A mostly helical surface that mixes exposed hydrocarbon, glycines and charged side chains poses a double problem: a binder must cover the nonpolar patches without stranding nearby charges away from water. Here that surface belonged to the mycothiol-dependent maleylpyruvate isomerase metal-binding domain-containing protein, and its partner was a 91-residue minibinder.

Target sequence: MVTDPVLDAFAAEAGRLAEAVASVGVEEWALPTRCSPWTVAGLLGHVVTVIGWIPGMLGGEAPLSADVSARAYYRADKRFSPESNSVRIALGIERAGSGGPALAREFLALQERVVGLCRLESPDRVVRTRHGDAMLLTDFLVTRIVEVGLHGVDLADALGREPWLTPAAAAVLKDLYGTGEVVGMDDVTLLKMLSGRLPASGIDLAGSNPLTLG

Starting binder: MTEKEKLIELFEESMEDFYEDSEELMKALEAEGDDRSKLIFADVKFLKDEFEILFDILVDSEDDELNFDAIDSEREYILAQLEAYRDRFLN

Here is the predicted structure of the unmutated complex.
Amino acid sequence: MVTDPVLDAFAAEAGRLAEAVASVGVEEWALPTRCSPWTVAGLLGHVVTVIGWIPGMLGGEAPLSADVSARAYYRADKRFSPESNSVRIALGIERAGSGGPALAREFLALQERVVGLCRLESPDRVVRTRHGDAMLLTDFLVTRIVEVGLHGVDLADALGREPWLTPAAAAVLKDLYGTGEVVGMDDVTLLKMLSGRLPASGIDLAGSNPLTLG
Amino acid sequence: MTEKEKLIELFEESMEDFYEDSEELMKALEAEGDDRSKLIFADVKFLKDEFEILFDILVDSEDDELNFDAIDSEREYILAQLEAYRDRFLN
């Protein structure tokens, strides 16, 4: 049943994030992240929210065919407007509450459930997103790797820890940005540059889109 | 009436029916008990949580902090998703 390297990449990255947040200390939940106004708790609450959409998408009727790729999902349009972001921000904050072990356990349980449900699907399963897009589940999972991977980096930075980004997730993200290996640069540094988290010195970003998440 | 006050009324007018409709559906899904019904049961519970969170955000926020059109769009999505599930399982 495990035939999709994207699903494997998602499972590995989400599992790593679940392990990392299991050890977040009581005072660390309130630390700010670069994704203002989210604290560590708020940012994880956001990730729980957006991963939590998957079970319902799998429970609904499959569209007849996919017409939106992972890259097309991120085209600049109103779905990533400040108006849509403000509600998404508030949902993350409210779902997070004060954070703590309960939020970490919620994410652990959610990501295990999501991975298990996705493994039951055929390789050509199509889903309908909350924006109305018909996407292959595999392509939608690429967008979820953005969420767990890049925000995992943001969480690591906020906590003062080494990033836990897996090689498989990094490969998926680099492919999404249309970028191969850059000699002498580790994956986290490259992805920070591509996502606008670091200045893009020495990197040709021709044709890049403004996918930042933060 | 402000945009916020109008939206609060929309939530309140639909709130009792939403909770009753979701509870009725959850009972039916639990009685079915198959894997698909368990999936939908969990999503209905997630939708209930999301509805409550949206209402709390709306009530507790200052009038100029949030995009009320976006909140209303989320509310309508939740109601539509519940209705789609109900149509499938309760007719």
């Amino acid at each position: 049943m495990v035939t999709d390297p994207v699903l494997d990449a998602f499972a590995a990255e989400a599992g790593r994030l679940a392990e990392a947040v299991a050890s977040v200390g009581v005072e660390e939940w309130a630390l700010p992240t670069r994704c203002s106004p989210w604290t560590v708790a708020g940012l994880l609450g956001h990730v729980v929210t957006v991963i939590g959409w998957i079970p319902g998408m799998l429970g609904g009727e499959a569209p007849l065919s996919a017409d939106v790729s992972a890259r097309a999902y991120y085209r600049a349009d109103k779905r990533f407007s400040p108006e849509s972001n403000s509600v998404r921000i508030a949902l993350g904050i409210e779902r997070a509450g004060s954070g703590g072990p309960a939020l970490a356990r919620e994410f652990l349980a959610l990501q295990e459930r999501v991975v298990g449900l996705c493994r039951l699907e055929s390789p050509d399963r199509v889903v309908r997103t909350r924006h109305g897009d018909a996407m292959l589940l595999t392509d939608f999972l690429v967008t979820r790797i953005v969420e767990v991977g890049l925000h995992g980096v943001d969480l690591a930075d906020a906590l003062g820890r080494e990033p836990w980004l897996t090689p498989a997730a990094a490969a998926v993200l680099k492919d999404l940005y249309g970028t191969g290996e850059v000699v002498g640069m580790d994956d986290v540094t490259l992805l920070k540059m591509l996502s606008g988290r670091l200045p893009a010195s020495g990197i040709d970003l021709a044709g890049s889109n403004p996918l930042t998440l933060g | 009436m402000t945009e916020k006050e109008k939206l609060i009324e929309l939530f309140e007018e639909s709130m009792e029916d939403f909770y009753e409709d979701s509870e009725e559906l959850m009972k039916a899904l639990e009685a079915e008990g198959d894997d698909r019904s368990k999936l939908i049961f969990a999503d209905v519970k997630f939708l209930k949580d999301e509805f409550e969170i949206l209402f709390d955000i709306l009530v507790d926020s200052e009038d100029d902090e949030l995009n009320f059109d976006a909140i209303d769009s989320e509310r309508e999505y939740i109601l539509a998703q519940l209705e789609a599930y109900r149509d499938r399982f309760l007719n």

All structures and binding outcomes were computer predictions from a model's assessment of the interface, not measurements. Each step was compared with the template, the best design up to that point. Swapped residues always belonged to the binder.

## Step 1: Positions 53, 54 and 57

Swapping Ile53 to Thr, Leu54 to Tyr and Ile57 to Tyr was strongly disfavored by the calculation. On binder helix 2, both isoleucines had rested against target Leu91 and Glu94, while Leu54 grazed the surface. The variant could not be placed reliably, so crowding by the tyrosines was only a possible cause. The starting design remained the template.

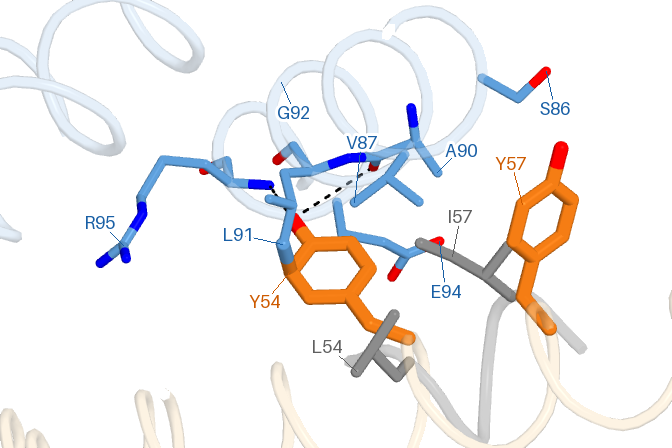
Leu54 to Tyr and Ile57 to Tyr near target Ala90, Leu91 and Glu94, with old side chains gray, new ones orange and target residues blue. In every panel, a dashed line is a polar contact in that particular model; the description keeps to bonds found in a majority of the models.

## Step 2: Positions 42 and 66

With Ala42 to Gly and Leu66 to Ile, the design was predicted to bind much more tightly and became the template. In the loop, Leu66 had touched target Ser86; the β-branched isoleucine also reached Val87. Position 42 stayed marginal, but nearby Arg36 gained contact with target Leu120, while binder Glu50 lost its salt bridge to target Arg130. Better nonpolar packing plausibly contributed, though neither swap was tested alone.

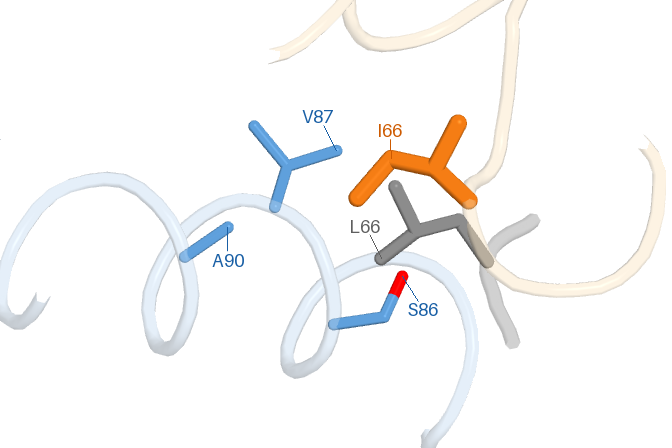
Leu66 to Ile beside target Ser86, Val87 and Ala90.

## Step 3: Positions 65 and 85

Glu65 to Asp with Tyr85 to Arg was expected to hurt considerably and was discarded. On helix 3, Tyr85 had hydrogen-bonded to the backbone of target Pro55 and covered Gly59, whereas arginine lay against Gly56. Binder Phe46 also lost target Val48 and Leu110. Position 65 remained peripheral, hinting that the tyrosine swap mattered more.

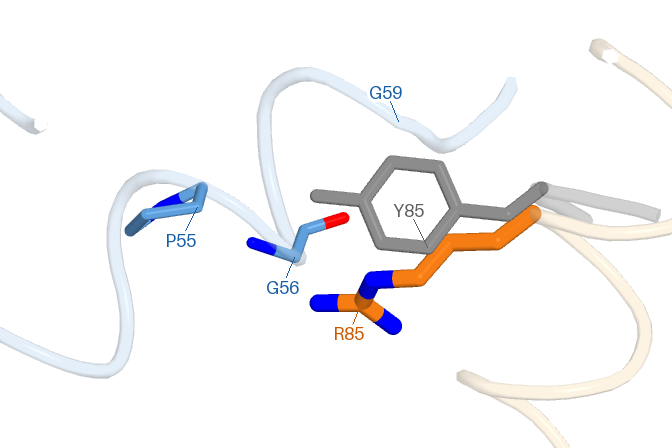
Tyr85 to Arg near target Pro55, Gly56 and Gly59.

## Step 4: Positions 39, 66, 67 and 85

Leu39 to Met, Ile66 to Asn, Asn67 to Asp and Tyr85 to Thr gave much weaker predicted binding, leaving the template unchanged. Position 39 lost target Gly116 and Leu117, position 66 lost target Ser86, and Thr85 scarcely reached the surface. New polar contacts, including a hydrogen bond from Asp67 to target Ser84, apparently could not compensate.

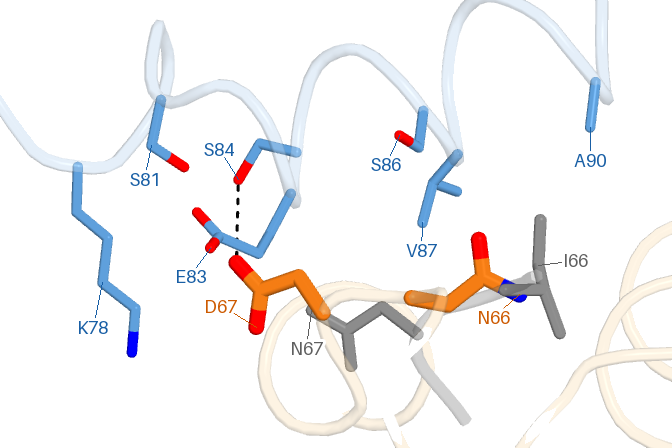
Asn67 to Asp and Ile66 to Asn near target Glu83, Ser84 and Val87.

## Step 5: Positions 53, 57 and 85

The combination of Ile53 to Trp, Ile57 to Met and Tyr85 to Leu was heavily disfavored and dropped. No dependable complex emerged. Tryptophan may have been too bulky beside target Glu94 and Arg95, and leucine lacked the hydroxyl for tyrosine's hydrogen bond to target Pro55.

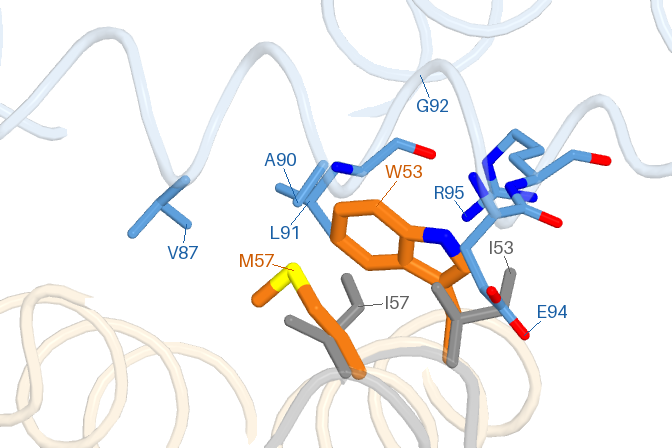
Ile53 to Trp and Ile57 to Met, laid onto the earlier design's pose, near target Leu91, Glu94 and Arg95.

## Step 6: Positions 70, 77 and 85

On helix 3, Ala70 to Met, Tyr77 to Gln and Tyr85 to Ser were together expected to hurt, and the template stood. Met70 added target Ser84 and Gln77 kept target Arg130, but Ser85 had no stable partner. Binder Arg36 also lost target Leu120 and Glu121. These losses seemingly outweighed the gains, which included Glu50's restored bridge to target Arg130.

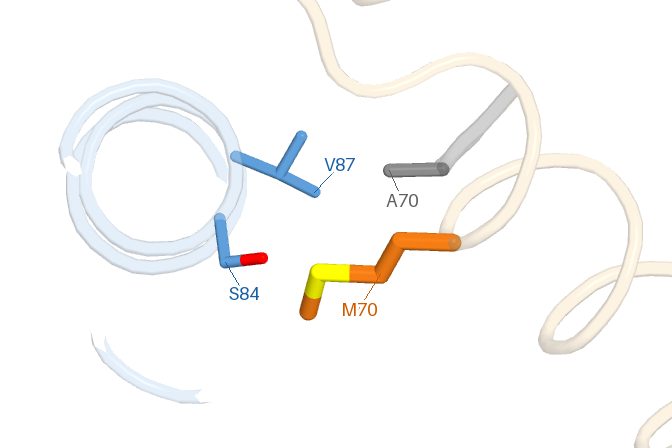
Ala70 to Met beside target Ser84 and Val87.

## Step 7: Positions 54 and 74

A variant carrying Leu54 to Ala and Glu74 to Leu was predicted to bind far more weakly and was set aside. Glu74 had formed a salt bridge with target Arg130, and Leu54 had skimmed target Leu91. Without a trustworthy pose, lost charge pairing could not be distinguished from disturbed packing within the binder.

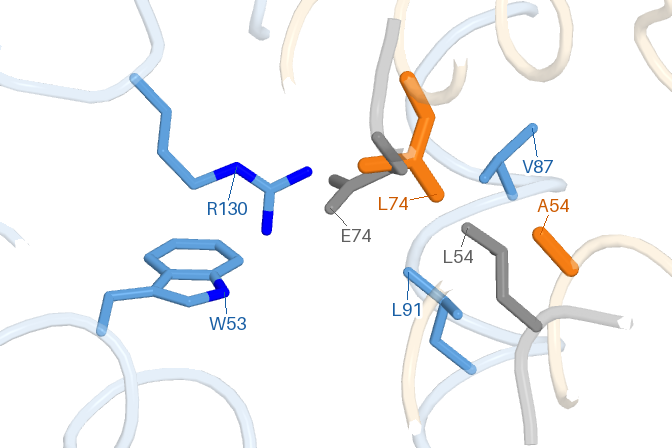
Glu74 to Leu and Leu54 to Ala near target Trp53, Leu91 and Arg130.

## Step 8: Positions 57, 71, 77 and 85

Ile57 to Met, Ile71 to Leu, Tyr77 to Val and Tyr85 to Phe were sharply disfavored as a group, and none was kept. The binder's placement became uncertain, obscuring the cause. As in steps 1 and 5, the swaps removed Ile57, which had fitted against target Ala90, Leu91 and Glu94.

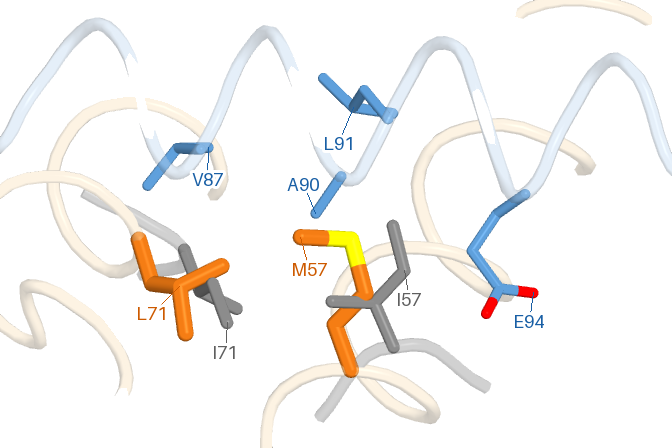
Ile57 to Met and Ile71 to Leu near target Val87, Ala90 and Leu91.

## Step 9: Position 70

Ala70 to Asp, made alone, was expected to help and entered the template. Both side chains lay against target Val87, so the contacts did not explain the gain. Aspartate often stabilizes the first turn of a helix, which may have applied here.

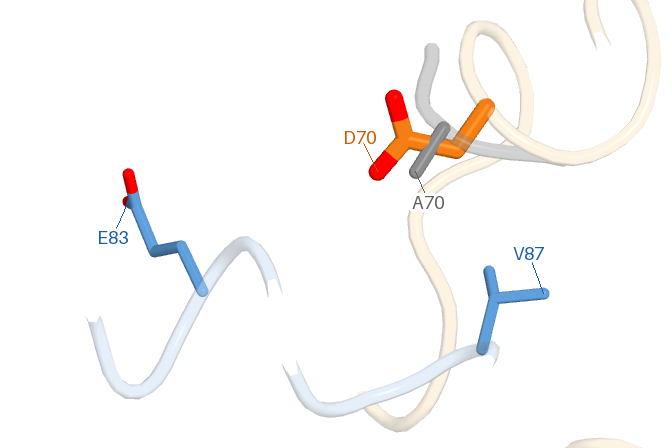
Ala70 to Asp beside target Glu83 and Val87.

## Step 10: Positions 36, 50, 57 and 60

Along helix 2, Arg36 to Lys, Glu50 to Arg, Ile57 to Val and Asp60 to Glu greatly weakened predicted binding and were rejected. Glu50 had by now paired with target Arg95; arginine instead put a positive charge beside it. The other swapped positions kept their neighbors, making this repulsion the likeliest explanation.

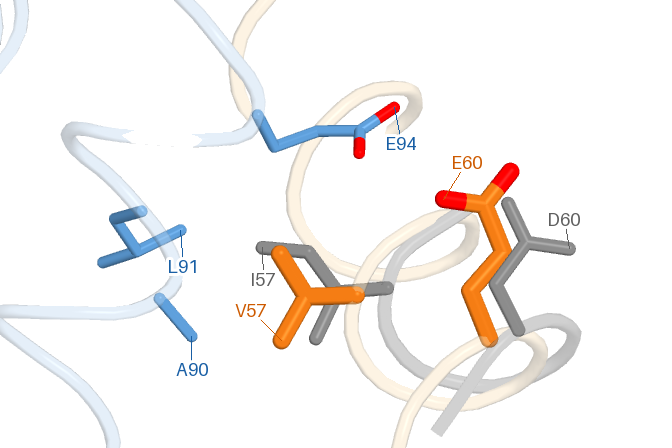
Ile57 to Val and Asp60 to Glu near target Ala90, Leu91 and Glu94.

## Step 11: Positions 50 and 85

Glu50 to Gln with Tyr85 to His was favored by the calculation and carried forward. Neutral Gln50 replaced the salt bridge to target Arg95 with a hydrogen bond and met target Trp53. His85 exchanged the bond to target Pro55 for contact with Gly56. Binder Phe46, Tyr77 and Ile78 also closed on target Trp53, suggesting a benefit from covering its indole ring.

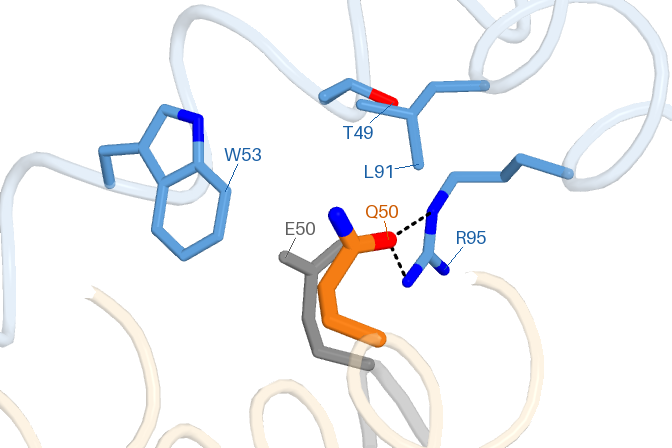
Glu50 to Gln near target Trp53 and Arg95.

## Step 12: Positions 56, 77 and 81

After Asp56 to Arg, Tyr77 to Phe and Gln81 to Ser, the design was predicted to bind more tightly and replaced the template. Asp56 had lacked a steady partner, whereas the longer, positive arginine bridged to target Glu94. Phe77 added target Met57 to Trp53 and Arg130, while the smaller Ser81 withdrew from target Trp53. The individual contributions were unresolved.

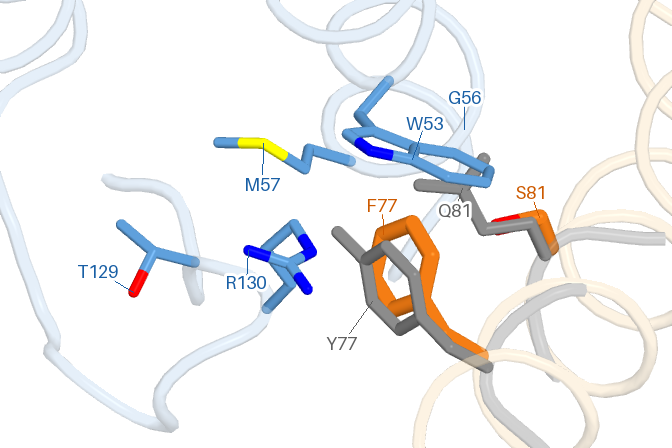
Tyr77 to Phe and Gln81 to Ser near target Trp53, Met57 and Arg130.

## Step 13: Positions 39, 65 and 88

Leu39 to Tyr, Glu65 to Asn and Arg88 to Tyr left predicted binding about the same and were not adopted. Tyr39 covered target Arg113, Gly116 and Leu117 as leucine had. Asn65 gained a backbone hydrogen bond to target Ser86 as binder Asn67 lost its own. Position 88 shed its contacts, including a salt bridge to target Glu121, so these were presumably dispensable or offset.

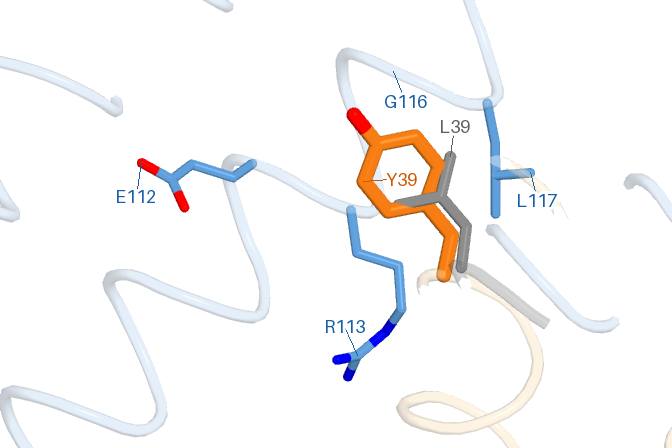
Leu39 to Tyr beside target Arg113, Gly116 and Leu117.

## Step 14: Position 67

By itself, Asn67 to Asp was expected neither to help nor to hurt, and the template kept asparagine. This loop residue traded a backbone hydrogen bond to target Ser86 for contact with Glu83, apparently an even exchange.

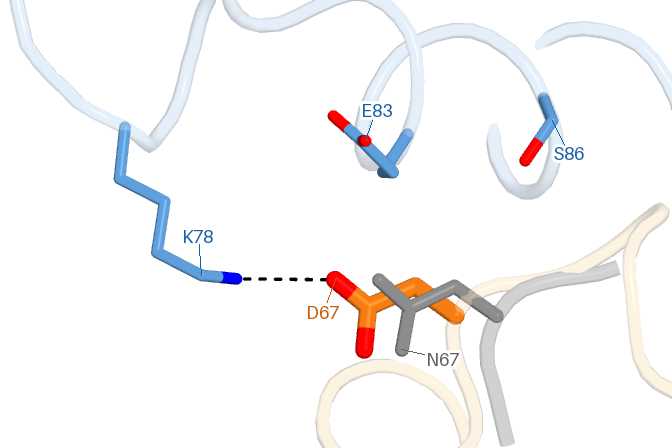
Asn67 to Asp near target Lys78, Glu83 and Ser86.

## Step 15: Positions 54, 67, 74 and 84

Together, Leu54 to Phe, Asn67 to Asp, Glu74 to Ala and Ala84 to Gly were favored, and all joined the template. Phe54 reached target Trp53 and Leu91, where leucine had made little contact. Asp67 now hydrogen-bonded to target Ser84 and, like binder Asp69, paired with target Lys78. Ala74 gave up the bridge to target Arg130, showing that it was not essential in the model, and Gly84 loosened from target Gly59. Given step 14, any benefit from Asp67 probably depended on its companions.

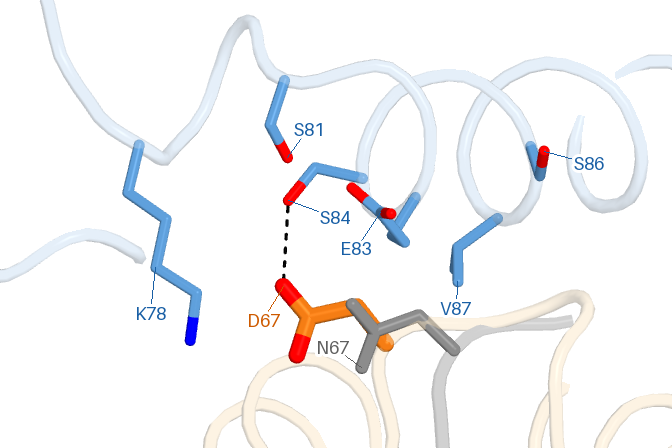
Asn67 to Asp near target Lys78, Glu83 and Ser84.

## Step 16: Positions 77 and 85

With Phe77 to Leu and His85 to Leu, the variant was predicted to bind more weakly and was not retained. Leu77 no longer reached target Met57, although Leu85 settled against target Gly56. Binder Arg36 and Leu39 also lost packing around target Leu117 and Leu120, so the cost may have extended across the interface.

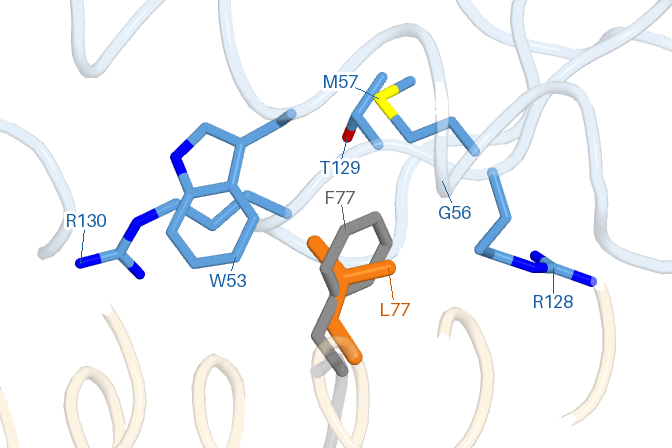
Phe77 to Leu near target Trp53, Met57 and Arg130.

## Step 17: Positions 54 and 56

Phe54 to Leu with Arg56 to Ser made little difference to the calculation, and the template stayed. Position 54 kept target Leu91 but lost Trp53, and serine could not bridge to target Glu94. Neither lost contact therefore seemed necessary, which cautioned against crediting them for steps 12 and 15.

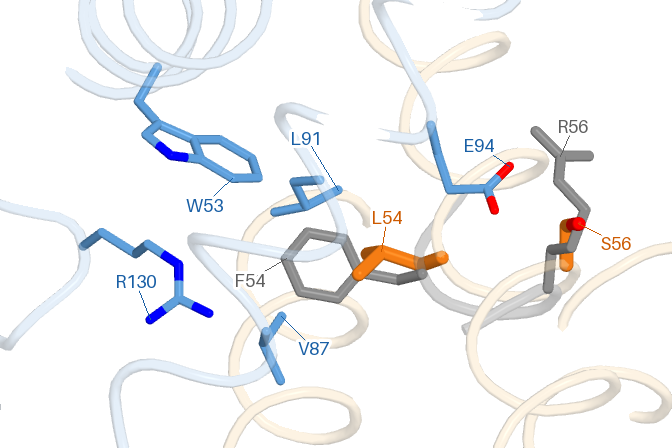
Phe54 to Leu and Arg56 to Ser near target Trp53, Leu91 and Glu94.

## The resulting design

The best design came from step 15 and also carried the swaps of steps 2, 9, 11 and 12. It was predicted to bind far more tightly than the start.

Final binder: MTEKEKLIELFEESMEDFYEDSEELMKALEAEGDDRSKLIFGDVKFLKDQFEIFFRILVDSEDDEIDFDDIDSAREFILASLEGHRDRFLN

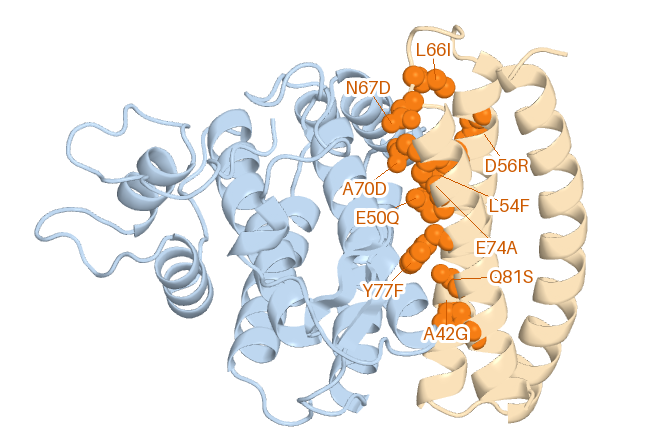
The final complex, with the target pale blue, the binder pale orange and side chains that differ from the start as orange spheres.

## What the predictions favored

The favored interface rested on nonpolar side chains: Ile53 and Ile57 along the target helix from Ala90 to Arg95, Ile66 against target Val87, and leucine or tyrosine at 39 over target Leu117. Binder Phe46, never swapped, covered target Gly52. Aromatic Phe77 spanned target Trp53, Met57 and Arg130. Among polar residues, the calculation favored Gln50 beside target Arg95 and Asp70, the only isolated gain, which ultimately paired with target Arg130. Acidic residues at 67 and 69 complemented target Lys78.

The predictions argued against a positive charge at binder position 50, replacing Ile53 or Ile57, and removing the ring at 77. At 85, histidine was the only replacement for tyrosine found in a favored design. All these cautions came from combined swaps and remained inferences.